User: A tyrosine sits midway along a strand of the target, the Actinomycetes sn-glycerol-3-phosphate transport ATP-binding protein UgpC. How does this 67-residue minibinder engage it?

Target: MSTRSQISGLQRRLGTTTVYVTHDQVEAMTMGDRVAVLKDGVLQQVDTPRALYDDPVNTFVATFIGAPAMNLIDAAVAHGVVRAPDLAIPVPDPAAERVLVGVRPESWDVASIGTPGSLTVHVELVEELGFESFVYATPVDQRGWSSRAPRIVFRTDRRTAVRVGESLAIVPHSQEVRLFNSRTETRLR

Starting binder: MRKPGNIYMLVFKDDDPDEEELKLQLRDAIKDYYDDDRKDKEVDRIVSVIKELVSTGDKNIVVAIDH

Computed backbone of the complex, before any changes:
Amino acid sequence: MSTRSQISGLQRRLGTTTVYVTHDQVEAMTMGDRVAVLKDGVLQQVDTPRALYDDPVNTFVATFIGAPAMNLIDAAVAHGVVRAPDLAIPVPDPAAERVLVGVRPESWDVASIGTPGSLTVHVELVEELGFESFVYATPVDQRGWSSRAPRIVFRTDRRTAVRVGESLAIVPHSQEVRLFNSRTETRLR
Amino acid sequence: MRKPGNIYMLVFKDDDPDEEELKLQLRDAIKDYYDDDRKDKEVDRIVSVIKELVSTGDKNIVVAIDH
């Protein structure tokens, strides 16, 4: 049990409340029962650490919370579906022509090139972390869309061999995708 | 009660935090982000949220700033 856990237990027995202010999201996510995220002094979201990670209200929270940051793709929409890149993700706003597609590193699967709804990437760097790896890869084709970061980051386990210089396809877990309005950058449901 | 590293900490004895001290600490913590009057309105809004969270039993509340 860490020193922080021991302090939290004592606080509950004594009926005290502690407010911490930090610019370190790792500290916030480990210390807080609830975390209030500010951008330029303006309150963005107040939730549990888990809810901030899983259900960010906008792209600022989505990229501030979590390391590596959520991947954000500025995508083209046709007939209510993400088509560039052709991820075939339904968009709840039928009038939208563009959307921001958010995918956490752990929310991709590696697939064969040519798999429907996939994104083809070129692997530039692999960080080995024991049972898992973080892979940094550049999209092969960005016609009509762009990635906010120059590299897409995804996680693999050690049973999925990925090599620098390899091209492969990745497909997002459809239920773990988060969509954001392309202009306001606020979460679409 | 200065900025030791990047963490400010304020401890309250009961479920009703000292609102004025909390406002002072929050104003100090965020002063370098903004110089406009919106800062005071946001501090009031954050304090209101903290008071609600304390009343529901949350004991460790973190204000995460984007510096």
């Amino acid at each position: 049990m860490s020193t922080r856990s021991q302090i939290s237990g004592l606080q509950r027995r004594l009926g005290t409340t502690t407010v911490y202010v930090t610019h370190d999201q790792v500290e916030a996510m480990t210390m807080g029962d609830r975390v209030a995220v500010l951008k330029d002094g303006v309150l963005q979201q107040v939730d549990t650490p888990r809810a901030l990670y899983d259900d960010p209200v906008n792209t600022f929270v989505a990229t501030f919370i979590g390391a590596p940051a959520m991947n954000l793709i500025d995508a083209a929409v046709a007939h209510g579906v993400v088509r560039a890149p052709d991820l075939a993700i339904p968009v709840p706003d039928p009038a939208a022509e563009r959307v921001l597609v958010g995918v956490r590193p752990e929310s991709w699967d590696v697939a064969s090139i040519g798999t429907p709804g996939s994104l083809t990437v070129h692997v530039e760097l692999v960080e080995e972390l024991g049972f898992e790896s973080f892979v940094y890869a550049t999209p092969v084709d960005q016609r009509g869309w762009s990635s906010r970061a120059p590299r897409i980051v995804f996680r693999t386990d050690r049973r999925t061999a990925v090599r620098v210089g390899e091209s492969l396809a990745i497909v997002p877990h459809s239920q773990e995708v988060r969509l954001f309005n392309s202009r306001t950058e606020t979460r679409l449901r | 009660m200065r900025k030791p590293g990047n963490i400010y900490m304020l401890v309250f004895k009961d479920d009703d935090p000292d609102e004025e001290e909390l406002k002072l600490q929050l104003r100090d913590a965020i002063k370098d982000y903004y110089d406009d009057d919106r800062k005071d309105k946001e501090v009031d809004r954050i304090v209101s949220v903290i008071k609600e969270l304390v009343s529901t039993g949350d004991k460790n509340i973190v204000v995460a700033i984007d510096h």

Model: Binder residues 8–12 and 59–65 pair along either side of that strand, which carries target Tyr20. All structures and binding changes here are computed, not measured. Mutations are in the binder, and the residues they contact are the target's. Each variant is compared with the template, the best design so far.

User: Ile7 touches Tyr20 and Glu27, Tyr8 and Ile65 touch Val21, and Tyr33 touches Asp40. Is the binder improved by p.Ile7Met/p.Tyr8Gly/p.Tyr33Gln/p.Ile65Phe?

Model: It appears not; predicted binding hardly changes. Binder Phe65 adds packing on Thr22, perhaps offsetting fainter contacts at the other three positions.

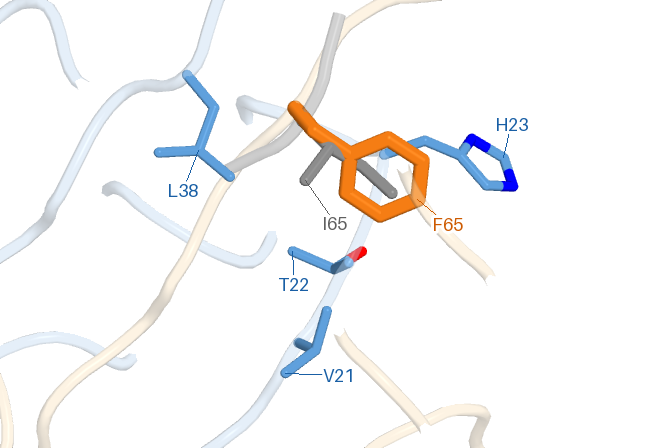
p.Ile65Phe beside target Val21, Thr22, His23 and Leu38, with the old side chain gray, the new orange and the target blue. The close-ups each come from a single predicted structure, whose polar contacts are dashed; the text counts only contacts that most of the models share.

User: Should I prioritize p.Thr56Glu/p.Asn60Arg/p.Val63Ile? Thr56 has no steady partner, Asn60 hydrogen-bonds to Ser8 and Gln11, and Val63 touches Val21 and Leu38.

Model: No; predicted binding falls. Binder Arg60 forms a salt bridge with Asp33 but loses those hydrogen bonds and nears the positive Arg12. The binder's second helix also loses Leu43 and Val46, so the cause is unclear.

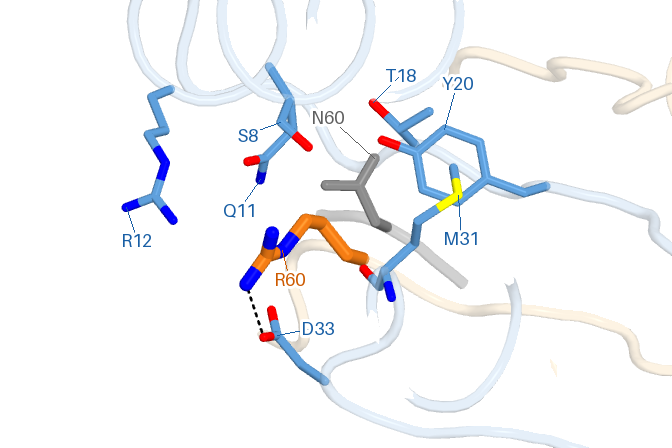
p.Asn60Arg with target Ser8, Gln11, Arg12 and Asp33.

User: Does p.Asn6Ser/p.Asp15Gln/p.Asn60Ser/p.Val62Ile improve or worsen binding? The first two positions make little contact, Asn60 touches Tyr20, and Val62 sits against Tyr20, Ala28, Met31 and Gly32.

Model: It worsens predicted binding greatly, leaving no reliable pose. Isoleucine may crowd the space at binder position 62, though nothing isolates it.

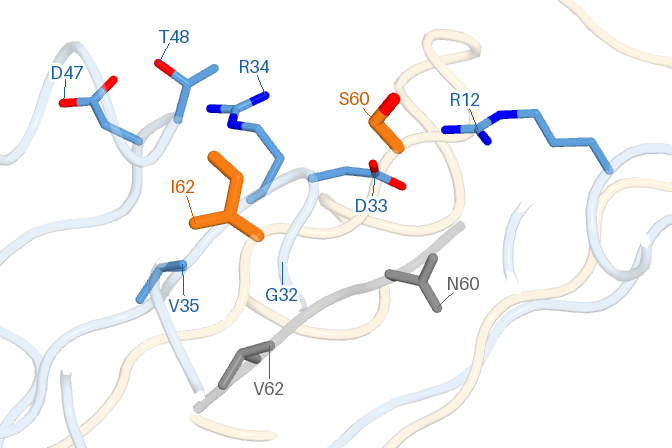
p.Val62Ile and p.Asn60Ser laid onto the template's pose, near target Gly32, Asp33 and Arg34.

User: Leu10 pairs with Val19, Glu42 bonds to Leu43's backbone, Ala64 touches Phe64, and Asp66 lies near Asp40. What does p.Leu10Ile/p.Glu42Tyr/p.Ala64Leu/p.Asp66Asn do to affinity?

Model: It lowers predicted affinity sharply. Without a dependable model of the complex, no single mutation can be blamed.

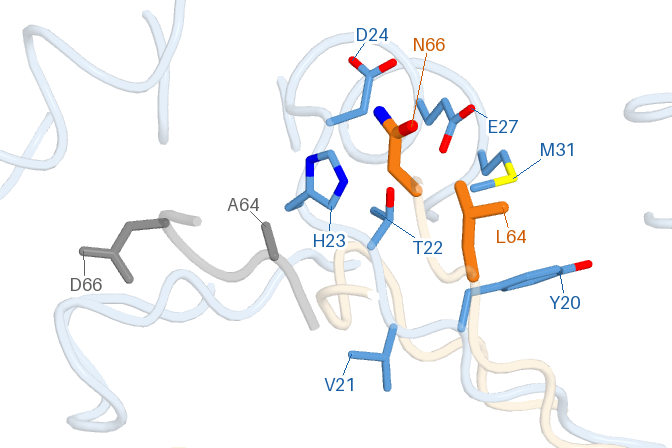
p.Ala64Leu and p.Asp66Asn laid onto the template's pose, near target Thr22, His23 and Asp24.

User: Stronger or weaker with p.Leu10Met/p.Glu42Ile/p.Ile50Leu? Leu10 and Ile50 meet Val19, and Glu42 holds Leu43.

Model: Weaker, by prediction. Binder Leu50 keeps its contact, but Met10 loses the strand pairing and Ile42 cannot make glutamate's hydrogen bond. Either loss could matter.

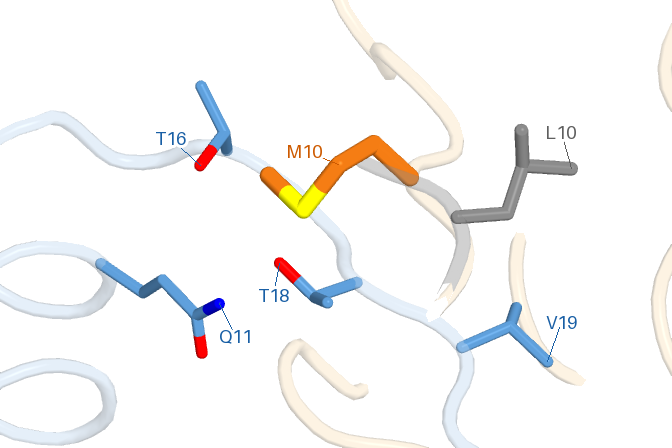
p.Leu10Met with target Thr16, Thr18 and Val19.

User: Ile30 and Arg38 graze Gly41 and Val42, Leu53 touches Arg34, and Asp66 touches Lys39 and Phe60. Does p.Ile30Val/p.Arg38Tyr/p.Leu53Val/p.Asp66Glu help?

Model: It appears not; predicted binding is far worse, with no trustworthy pose to explain why.

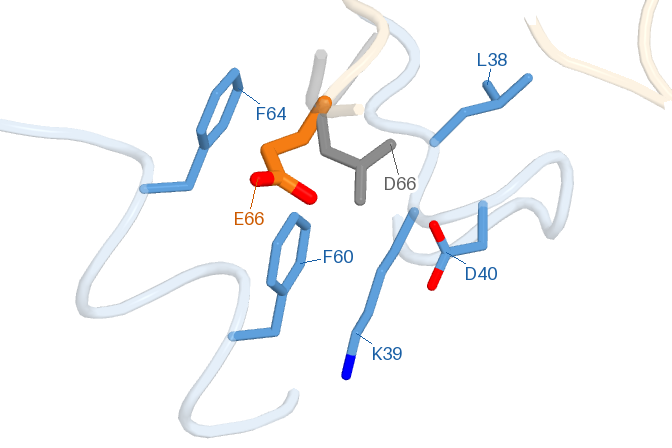
p.Asp66Glu with target Lys39, Asp40, Phe60 and Phe64.

User: Met9 touches Thr18 and Tyr20, Asn60 bonds to Ser8 and Gln11, and Ala64 packs only against Phe64. Is p.Met9Glu/p.Asn60Arg/p.Ala64Leu worth prioritizing?

Model: Yes; predicted binding rises, and this becomes the template. Binder Leu64 fills a pocket lined by Thr22 through Gln25, Ala28, Val35, Val37 and Phe64. Glu9 keeps methionine's partners, and Arg60 bonds to Met31's backbone. Burying leucine plausibly helps, but both it and Arg60 also appear in poorer variants, so context matters.

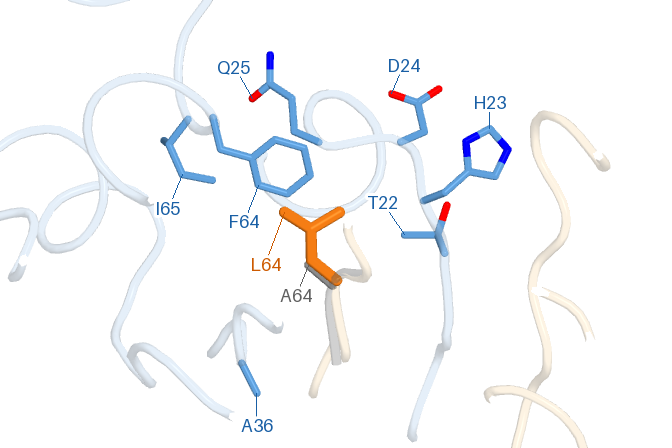
p.Ala64Leu with target Thr22, His23, Gln25 and Phe64.

User: Does p.Ile7Val/p.Glu42Tyr/p.Asp66Asn improve or worsen binding? Ile7 touches Tyr20, Glu27 and Met31, Glu42 holds Leu43, and Asp66 faces the like-charged Asp40.

Model: It worsens predicted binding. Binder Val7 keeps its partners and Asn66 gains a hydrogen bond to Asp40, but Tyr42 loses the Leu43 bond. That loss, or reduced packing on Val21, may be responsible.

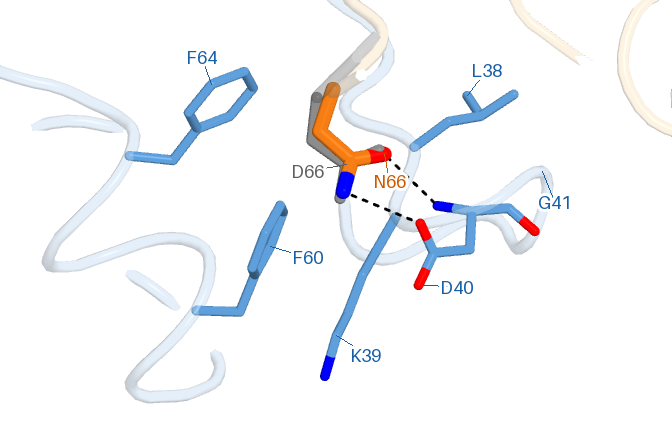
p.Asp66Asn with target Lys39, Asp40 and Phe60.

User: Leu10 and Phe12 pair with Val19 and Thr17, Asp15 is free, and Leu64 occupies the pocket. What does p.Leu10Ile/p.Phe12Asn/p.Asp15Val/p.Leu64Trp do to affinity?

Model: It lowers predicted affinity. Binder Asn12 loses its pairing, and Ile10 shifts to Thr17. Trp64 reaches Met29 and Ile65 but gives up Thr22, Asp24 and Val37, suggesting a poorer fit for the large ring.

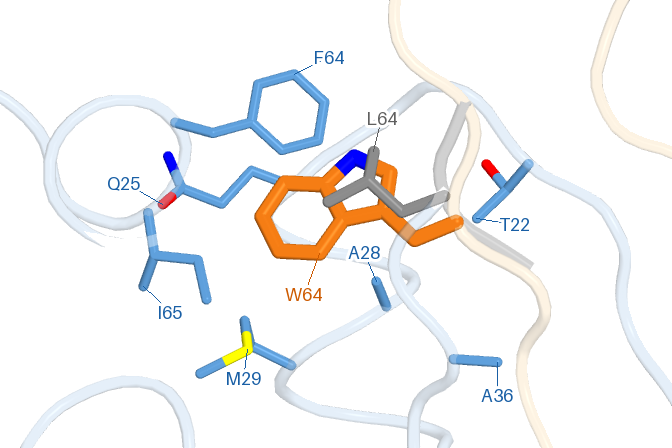
p.Leu64Trp with target Gln25, Ala28, Met29 and Phe64.

User: Tyr8, Leu10 and Phe12 run along Val21, Val19 and Thr17, while Val63 touches Val21 and Leu38. Is p.Tyr8Trp/p.Leu10Ile/p.Phe12Ile/p.Val63Ile stronger or weaker?

Model: Stronger in the prediction, making it the new template. Strand pairing holds, and binder Ile63 adds Val19. Beta-branched isoleucine suits strands, which may help, although Ile10 and Ile63 also occur in weaker combinations.

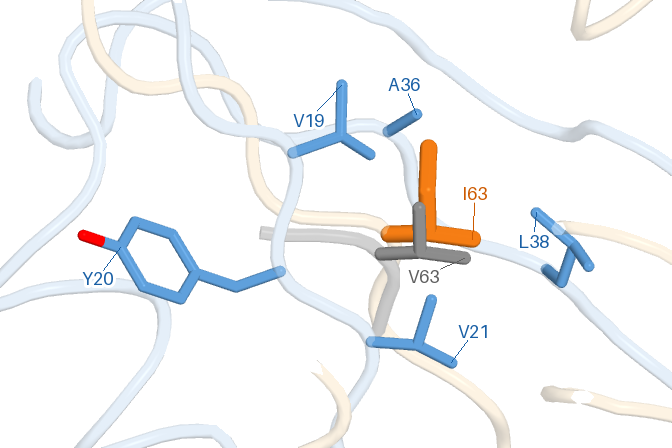
p.Val63Ile with target Val19, Val21 and Leu38.

User: Is the binder improved by p.Glu9Asp/p.Tyr34His/p.Ile61Pro/p.Leu64Met? Glu9 touches Thr18 and Tyr20, Tyr34 touches Leu38, Asp40 and Gly41, Ile61 pairs with Thr18 and Tyr20, and Leu64 fills the pocket.

Model: It appears not; predicted binding drops steeply. Binder Pro61 lacks a backbone NH and loses the Thr18 pairing, probably disrupting the sheet. Asp9 also loses Thr18, His34 disengages, and Met64 touches less of the pocket.

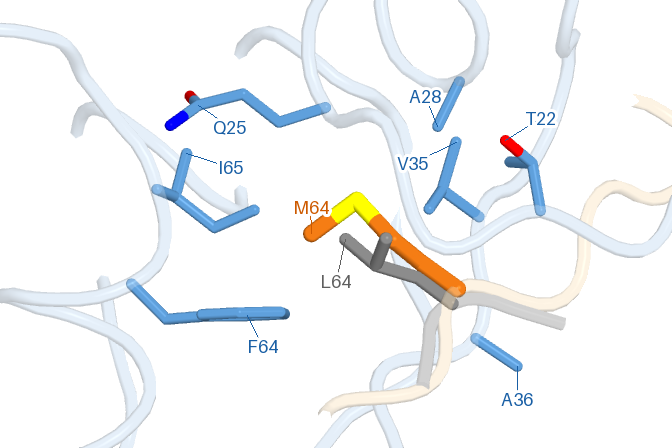
p.Leu64Met with target Gln25, Ala28, Phe64 and Ile65.

User: Arg45 touches Leu43, Ile61 touches Thr17, Val62 touches Ala28, and Leu64 sits in the pocket. Should I prioritize p.Arg45Glu/p.Ile61Ala/p.Val62Ile/p.Leu64Lys?

Model: No; predicted binding falls heavily, and no credible pose emerges. Burying lysine's charge in a largely nonpolar pocket is one possible cost.

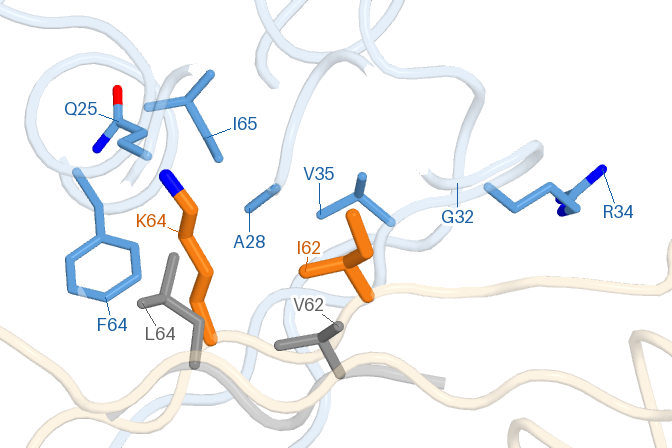
p.Leu64Lys and p.Val62Ile with target Gln25, Ala28, Val35 and Phe64.

User: Does p.Tyr34Phe/p.Lys59Arg/p.Val62Ile/p.Leu64Lys improve or worsen binding? Tyr34 lies on Asp40, Lys59 pairs with Thr18, and Val62 and Leu64 both meet Ala28.

Model: It greatly worsens predicted binding. Binder Phe34 and Arg59 retain those contacts. Lys64 bonds to His23's backbone but loses Val35 and Val37, while Ile62 trades Met31 for Gly32 and Val35. That pair is suspect, though its effects cannot be separated.

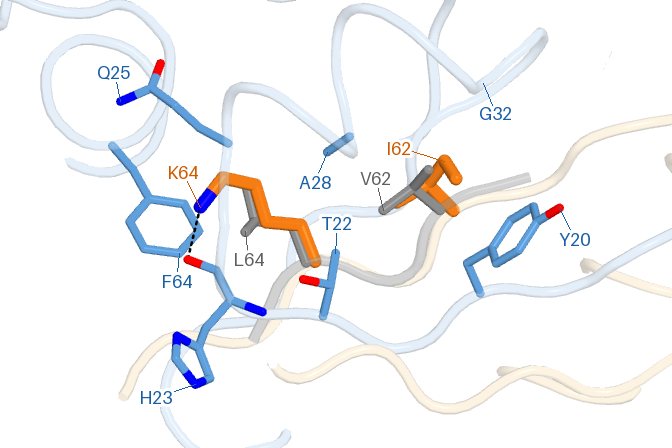
p.Leu64Lys and p.Val62Ile with target Tyr20, His23, Ala28 and Gly32.

User: Glu42 holds Leu43, Ile46 touches Leu38, and Arg60 touches Tyr20. What does p.Glu42Leu/p.Ile46Gly/p.Arg60Val do to affinity?

Model: It lowers predicted affinity. Binder Val60 preserves the backbone pairing, but Leu42 loses the Leu43 bond. Gly46 loses its contact and may loosen the helix.

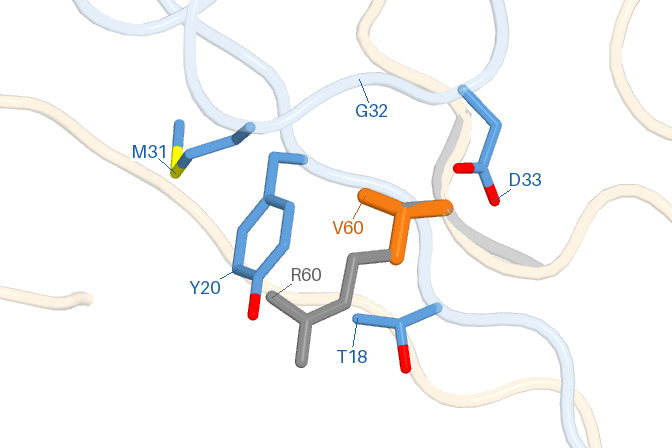
p.Arg60Val with target Tyr20, Gly32 and Asp33.

User: Arg45, Ile46 and Val49 touch Leu43, Leu38 and Val46 respectively, and Asp66 faces Asp40. Stronger or weaker with p.Arg45Asn/p.Ile46Met/p.Val49Ile/p.Asp66Asn?

Model: Neither; predicted binding is about equal. Binder Met46 only brushes Leu38, but Ile49 covers it and Leu43. Asn45 bonds to Gly41's backbone and Asn66 to Asp40, so gains and losses may cancel.

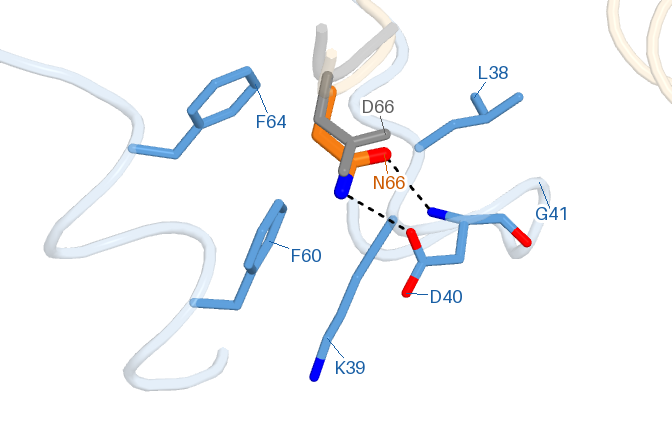
p.Asp66Asn with target Leu38, Asp40 and Gly41.

User: Ile12 touches Thr17, Leu26 grazes Val21, Ile46 touches Leu38, and Val62 touches Tyr20, Ala28 and Met31. Does p.Ile12Tyr/p.Leu26Gln/p.Ile46Tyr/p.Val62Thr help?

Model: It appears not; predicted binding is much worse. Both tyrosines still make contact, but binder Thr62 loses Met31 and brings a hydroxyl into nonpolar surroundings. Gln26 might also unsettle the binder's fold.

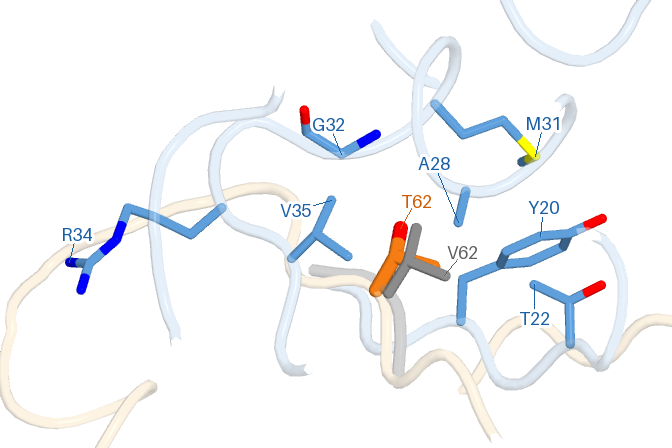
p.Val62Thr with target Tyr20, Ala28 and Met31.

User: Pro4, Asp14 and Thr56 lack steady partners, and Asp66 faces Asp40. Should I prioritize p.Pro4Ile/p.Asp14Ser/p.Thr56Glu/p.Asp66Asn?

Model: Yes; predicted binding rises, and this becomes the template. Binder Ile4 and Ser14 stay off the interface, Glu56 forms a salt bridge with Arg34, and Asn66 replaces repulsion from Asp40 with a hydrogen bond. Both contacts plausibly help, though neither mutation brings a gain in every combination.

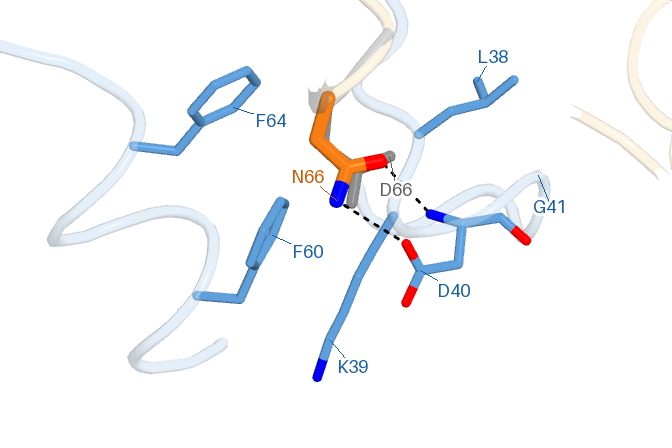
p.Asp66Asn with target Lys39, Asp40, Phe60 and Phe64.

User: Which design is best overall, and what does this target want?

Model: That last variant, which is predicted to bind far better than the starting design.

Final binder: MRKIGNIWEIVIKSDDPDEEELKLQLRDAIKDYYDDDRKDKEVDRIVSVIKELVSEGDKRIVILINH

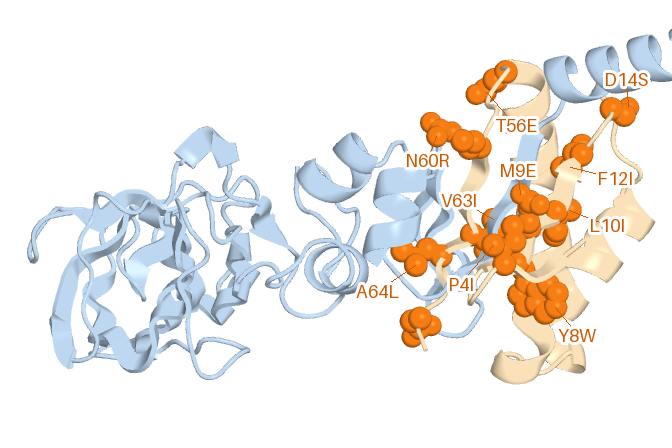
The final complex, with the target pale blue, the binder pale orange and side chains that differ from the start as orange spheres.

The predictions favor unbroken backbone pairing from binder positions 8–12 and 59–66, with hydrophobic side chains over target Thr17, Val19, Val21 and Leu38. They favor leucine at binder position 64 for the pocket by target Phe64, and valine at 62 against Ala28 and Met31. Around the edges, they favor binder Glu42 bonding to Leu43, Glu56 near Arg34, Arg60 near Asp33 and a neutral Asn66 beside Asp40.

They argue against proline in the paired strand, replacing binder Val62 or Glu42, and lysine, methionine or tryptophan at position 64. Because the mutations come in groups, each preference remains an inference.